Mutating a nanobody against a PHP domain-containing protein

The target was a PHP domain-containing protein from Oscillospiraceae: MLYKYEMHVHDSLCSHCGHNPPEVIAKVYYDRGYAGMCFTNHFLQGSTAIDKTLPWEDKVRAYWNAYLRVKDWAKDKDFDILFGLEHHYGSGKEVLTYGIDLDFLLAHPNIDVAPIKDYCDAVHEAGGFISQAHPFRRAPYIDPNVLPQPELLDAAEIYNAGNSDEDNSRGYDFAKRNRLYGTSGGDTHEQHESNIGKAGMAFPYRIKTEKELANALFRHDGRCIINGVIQPAEPPKPSFYHFAF

The starting nanobody, numbered sequentially along its chain: QVQLVESGGGSVQAGGSLRLSCAASGNILIPKVMGWFRQAPGKEREGVAALHTAYGDTYYADSVKGRFTVSLDNAKNTVYLQMNSLKPEDTALYYCAATIRNLGLENFNRNSDNYWGQGTQVTVSA

Modelled complex:
């Protein structure tokens, strides 16, 4: 049995670009037979809805509160709510972060403005997992001359339901060229998107905690959902050519 | 923090074999690359062999290719170096090394933020 999880979602409480409260989006995924989802709102250097003038502790607690709201909504449902974030680190470049929690954020004041290496080091020290969001997406807000740093990553998003097929192909090539594990995400912003159900990760077991999510991702136990189809597990490859494509 | 503990060093005659073990521990950090370096007295430390922990690819220095084999036991978080057809010039302190960086194996020798074991001595007599 494979359990489907959405991995890349924005709500209106934390993201300016989000159009629905988190429980409204969660209900759509629940009704579609997903086992759960991870909310990955824009963090504080992205398109955040959180008041940036607040003290650090107040900002991260406000960010965490959206997760608590949807977790409360799910408490009487067979549906797993997980915490994550999408961190913008400059020039339109973003990383998805899994496997961290409020304690991590409280322990790392101003991590949102740290150099990307320091951000990734802090996340990894806490057992977190990092995937490059929509690598090589072509958009006006993204500087194509600033390259991702694959040595800092655990994975790359090889499918983003908000991308064209060509942009997803560019992300897939990046992951394969750099021997990165592939993740899939909806990049969902509102409840009526036709792309809901096309993306996510499928696991052979339920994921109940952020630590369990990170461990499952590090073990490569997740299979990408691409255009609604759960992909085969990727066995180890003997050469770089096989990992490039 | 990753901690690396080597074992299996010792003395052998030329033509003999030894197997080195390196047990990795650390709850949170999962090494992407693990491998072996060696340092003979008065010489610079040199890379010997490396392995990608997820994909199983291996890399060998030219001086050991065909004689040494690096392998991994994921269940025990242990990397091995099987050393066959040993020569007096293989005499060195052998170090286990690991990194969390997603590196190509050829770049492991130049990586500046490896975790290191304490080393285990290998002595090959003529």

Every structure and binding outcome here was computed, not measured.

Trial 1. The starting nanobody, the first baseline, received Ile30 to Val, Ile100 to Tyr and Asn111 to Phe. Ile30 in CDR1 had rested on target Phe218 and Ile100 in CDR3 on target His124, while Asn111 had no lasting contact. Predicted affinity was far lower, and the mutations were dropped. No reliable complex emerged to show why.

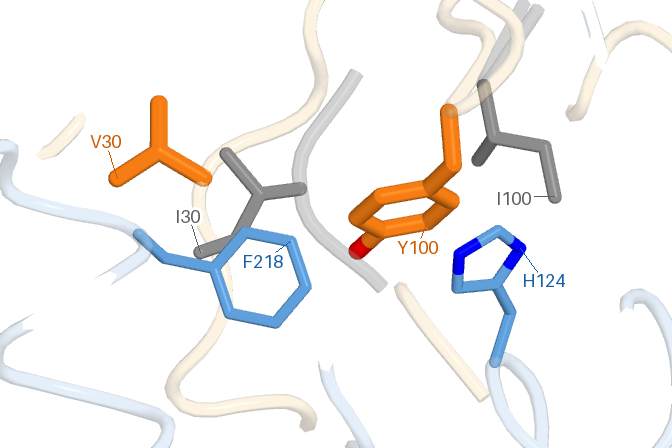
Ile30 to Val and Ile100 to Tyr, with old side chains gray, new ones orange, and target His124 and Phe218 blue. Each close-up shows one of several predicted models, with close polar atoms joined by dashes; the text goes by what most predictions agree on, which may be fewer bonds.

Trial 2. Next came Ala54 to Phe, Asp57 to Tyr and Asn102 to Tyr. In CDR2, Ala54 had grazed target His220 and Pro236, and Asp57 had salt-bridged target Arg179. Asn102 had hydrogen-bonded to the target backbone at Pro150, Glu151 and Asn178. The set greatly weakened predicted affinity and was discarded. The binder could not be placed with confidence; plausibly, bulky rings could not replace the charge pair and close backbone bonds.

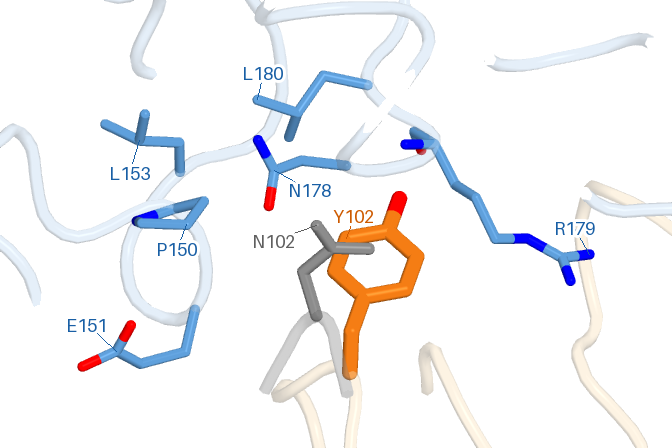
Asn102 to Tyr, overlaid on the baseline pose, with target Pro150, Glu151, Asn178 and Leu180.

Trial 3. His52 to Ser and Arg110 to Gln accompanied Ile100 to Tyr. Only Ile100 had made steady contact, with target His124. Modelled binding appeared enhanced, and this became the baseline. Tyr100 merely brushed target Glu151, and the other two found no partner. The binder shifted, Leu29 trading target Glu125 for Gly127 and Phe218, while Ile30 left that phenylalanine. These contacts did not clearly explain the gain.

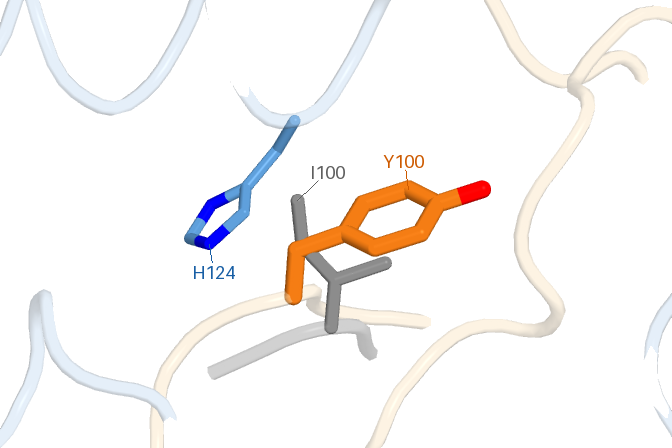
Ile100 to Tyr beside target His124.

Trial 4. The mutations were Ile28 to Leu, Leu29 to Tyr and Ala54 to Val. Ile28 had touched target Ala126, Gly127 and Ala244; Leu29 had lain against target His124, Gly127 and Phe218; Ala54 had grazed target Pro238. Computed affinity moved downward, so the baseline stood. In a shifted pose, Leu28 met target Lys211, Val54 met target His220, and Tyr29 kept only target Phe218. CDR1 may have fitted less snugly.

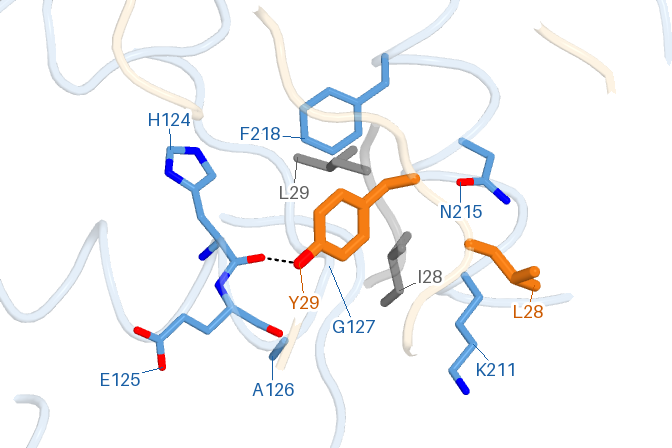
Leu29 to Tyr and Ile28 to Leu, the old binder overlaid on the new pose, with target Gly127, Lys211 and Phe218.

Trial 5. Pro31 to Leu was paired with Ala54 to Glu. Pro31 had lacked steady contact, and Ala54 had only skimmed target Pro238. Predicted affinity was far higher, and both were carried forward. Glu54 packed against and hydrogen-bonded to target His220. The binder resettled, bringing Leu29 onto target Asn215 and Arg219 and Ile30 onto target Gly127, while Ile28 lost its packing. The new bond probably helped, although Leu31, still without a partner, might have contributed by freeing the CDR1 backbone.

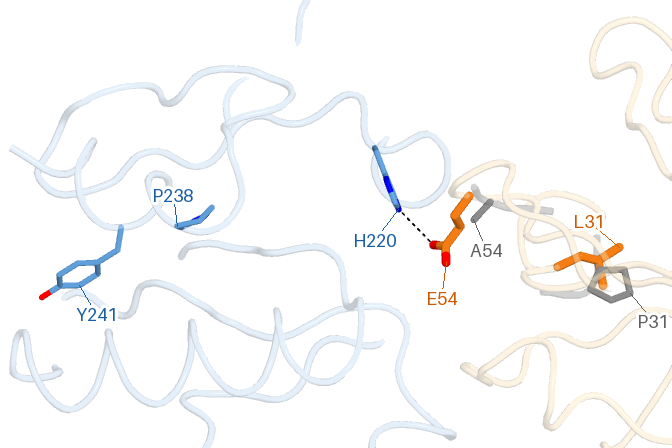
Ala54 to Glu and Pro31 to Leu with target His220, Pro238 and Tyr241.

Trial 6. This trial combined Tyr100 to Phe and Tyr115 to His. Tyr100 by now lay against target Asp121 and His124, hydrogen-bonding to the aspartate, and Tyr115 bonded to target Glu125. The pair weakened predicted affinity and was dropped. Phe100 kept the packing without the bond, and His115 scarcely reached the glutamate, suggesting that one or both hydroxyls mattered along this acidic helix.

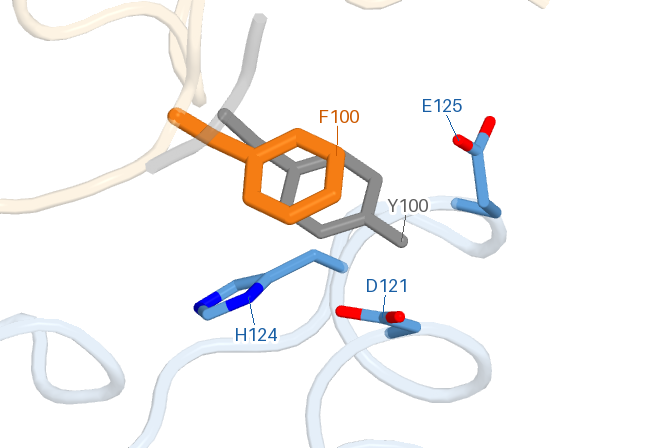
Tyr100 to Phe with target Asp121, His124 and Glu125.

Trial 7. Tyr55 to Glu came with Tyr100 to Leu. Tyr55 had leaned on target Arg179 and bonded to its backbone, while Tyr100 had engaged target Asp121 and His124. Modelled binding appeared greatly diminished, and the baseline stayed. Both hydrogen bonds vanished, Leu100 made only glancing contacts, and in the shifted pose Glu54 lost its bond to target His220. An acid beside the arginine apparently could not compensate.

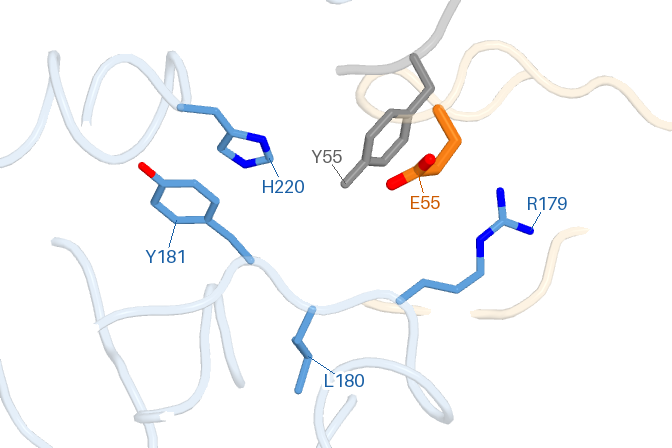
Tyr55 to Glu with target Arg179, Leu180, Tyr181 and His220.

Trial 8. The mutations were Tyr55 to Gly and Arg101 to Tyr. Tyr55 had held target Arg179, and Arg101 had salt-bridged target Asp121, close to the like charge of target Lys117. Computed affinity fell steeply, and neither was kept. There was no trustworthy pose, but losing a packing ring and a charge pair together seemed a likely cause.

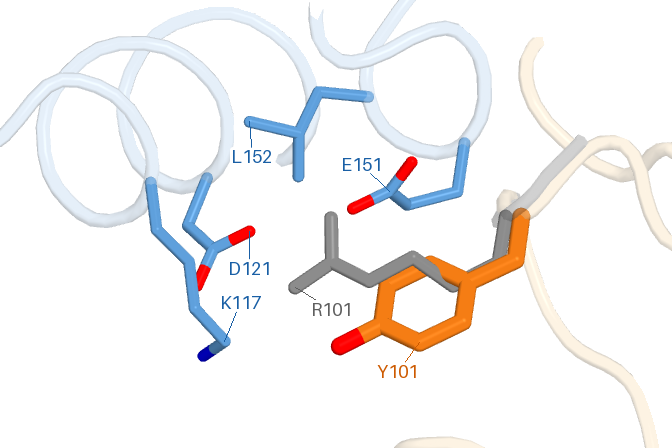
Arg101 to Tyr, overlaid on the baseline pose, with target Lys117, Asp121, Glu151 and Leu152.

Trial 9. Ser52 to His joined Tyr100 to Thr. Ser52 had no steady partner, whereas Tyr100 had spanned target Asp121 and His124. Predicted affinity was lower, leaving the baseline in place. Thr100 reached only the histidine, and His52 made no lasting contact. Glu54 also lost its bond to target His220, and Asn102 its packing against target Leu180. Threonine was perhaps too short, though His52 could have acted indirectly.

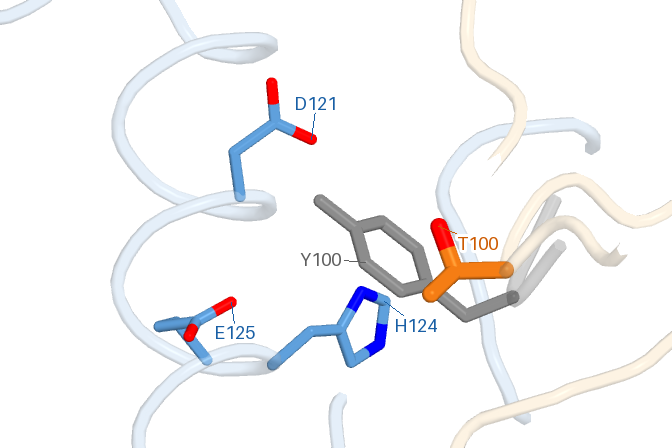
Tyr100 to Thr with target Asp121, His124 and Glu125.

Trial 10. Glu54 to Ser, Tyr100 to His and Tyr115 to Lys replaced residues that had hydrogen-bonded to target His220, Asp121 and Glu125, respectively. They weakened predicted affinity and were set aside. The pose moved; His100 preserved its bond, but Ser54 only grazed its partner and Lys115 lost contact. The cost may therefore have lain at positions 54 and 115.

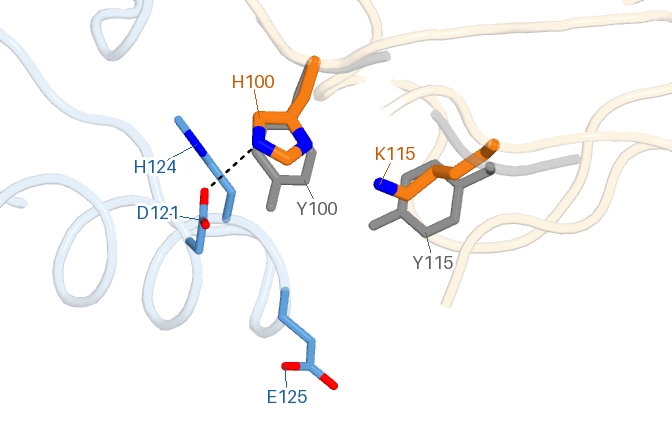
Tyr100 to His and Tyr115 to Lys with target Asp121, His124 and Glu125.

Trial 11. Next were Leu29 to Phe, Asp57 to Glu and Arg101 to Met. Leu29 had nestled against target Asn215, Phe218 and Arg219, while Asp57 and Arg101 had paired with target Arg179 and Asp121. Modelled binding appeared much diminished, and the baseline held. Phe29 and Glu57 retained their partners in a shifted pose, but Met101 lay against target Glu151 instead. Its missing salt bridge was the likeliest cause, though not isolated.

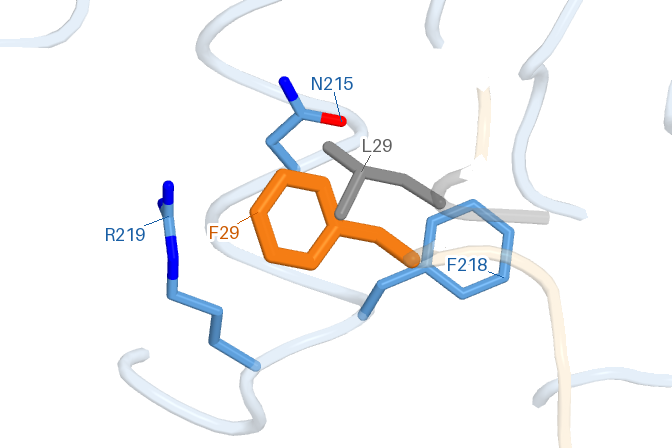
Leu29 to Phe with target Asn215, Phe218 and Arg219.

Trial 12. CDR1 received Asn27 to Val and Leu29 to Val. Asn27 had bonded to the backbone of target Glu125, and Leu29 had touched target Asn215, Phe218 and Arg219. Computed affinity hardly moved, and the baseline was retained. Val27 made only light contacts, and Val29 let go of the arginine alone, so both lost interactions seemed dispensable.

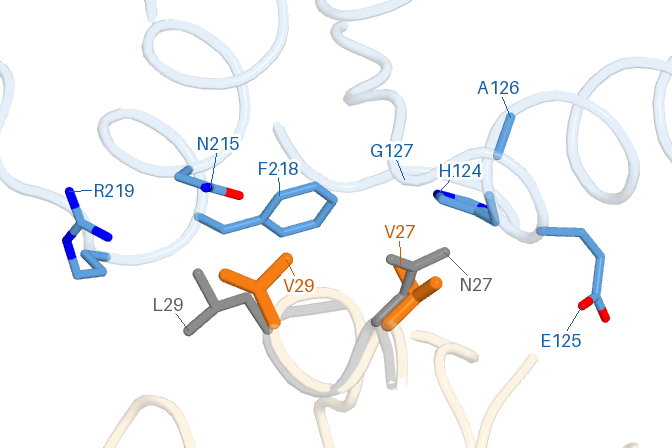
Leu29 to Val and Asn27 to Val with target Glu125, Asn215, Phe218 and Arg219.

Trial 13. This trial introduced Glu54 to Arg, Asn102 to Asp and Tyr115 to Arg. Glu54 had bonded to target His220, Asn102 to the target backbone, and Tyr115 to target Glu125. Predicted affinity was far lower, and the set was rejected. No dependable complex was obtained. Aspartate's side chain cannot donate hydrogen bonds to backbone carbonyls, which offered one explanation, but either arginine could also have interfered.

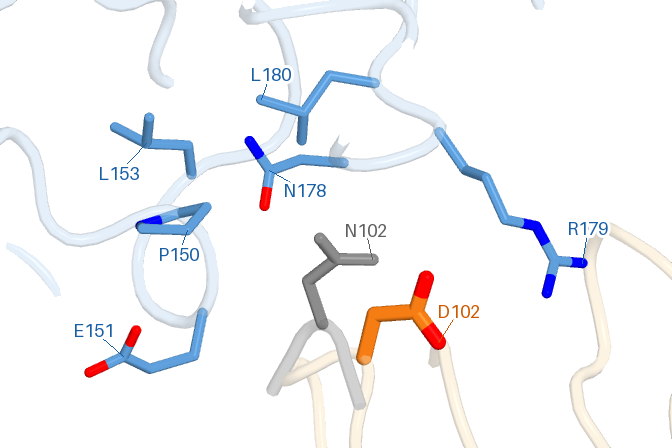
Asn102 to Asp with target Pro150, Glu151, Asn178 and Leu180.

Trial 14. The mutations were Asn27 to His, Leu29 to Trp and Arg101 to Asp. Asn27 had bonded to target Glu125, Leu29 had sat by target Phe218, and Arg101 had paired with target Asp121. They sharply weakened predicted affinity and were dropped. The binder's placement was uncertain; Asp101 may have repelled the target aspartate, and tryptophan may have been too large.

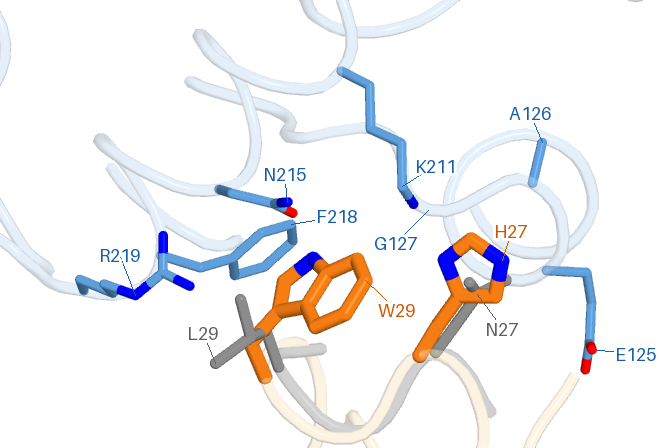
Leu29 to Trp and Asn27 to His, overlaid on the baseline pose, with target Glu125, Asn215, Phe218 and Arg219.

The best design came from trial 5 and carried Pro31 to Leu, His52 to Ser, Ala54 to Glu, Ile100 to Tyr and Arg110 to Gln. Its interface was confidently modelled, and it was predicted to bind far better than the start.

Its sequence: QVQLVESGGGSVQAGGSLRLSCAASGNILILKVMGWFRQAPGKEREGVAALSTEYGDTYYADSVKGRFTVSLDNAKNTVYLQMNSLKPEDTALYYCAATYRNLGLENFNQNSDNYWGQGTQVTVSA

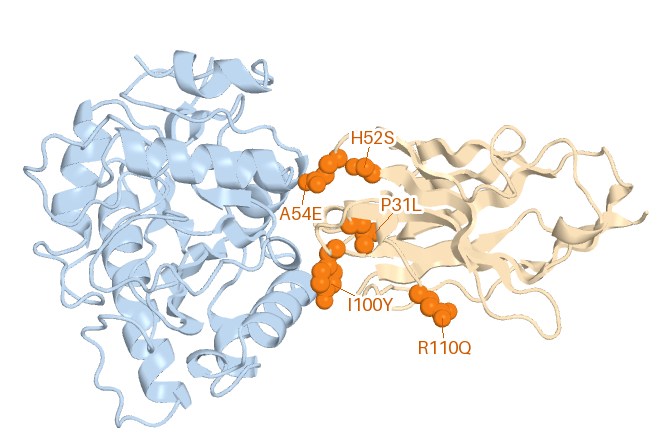
The final complex, with the target pale blue, the binder pale orange and side chains differing from the start as orange spheres.

Mutations always came in groups, so individual preferences remained inferences. In CDR1, the predictions favored modest aliphatic side chains at 29 and 30 against target Phe218, with Lys32, never varied, opposite target Asp154. In CDR2 they favored Glu54 at target His220, and Tyr55 and an acid at 57 around target Arg179. In CDR3 they favored Tyr100 and Arg101 at target Asp121, Tyr115 at target Glu125, and the amide of Asn102 against the target backbone. They disfavored sets that put an aromatic at binder position 29, removed the positive charge at 101, or replaced Glu54, Asn102 or the hydrogen-bonding tyrosines.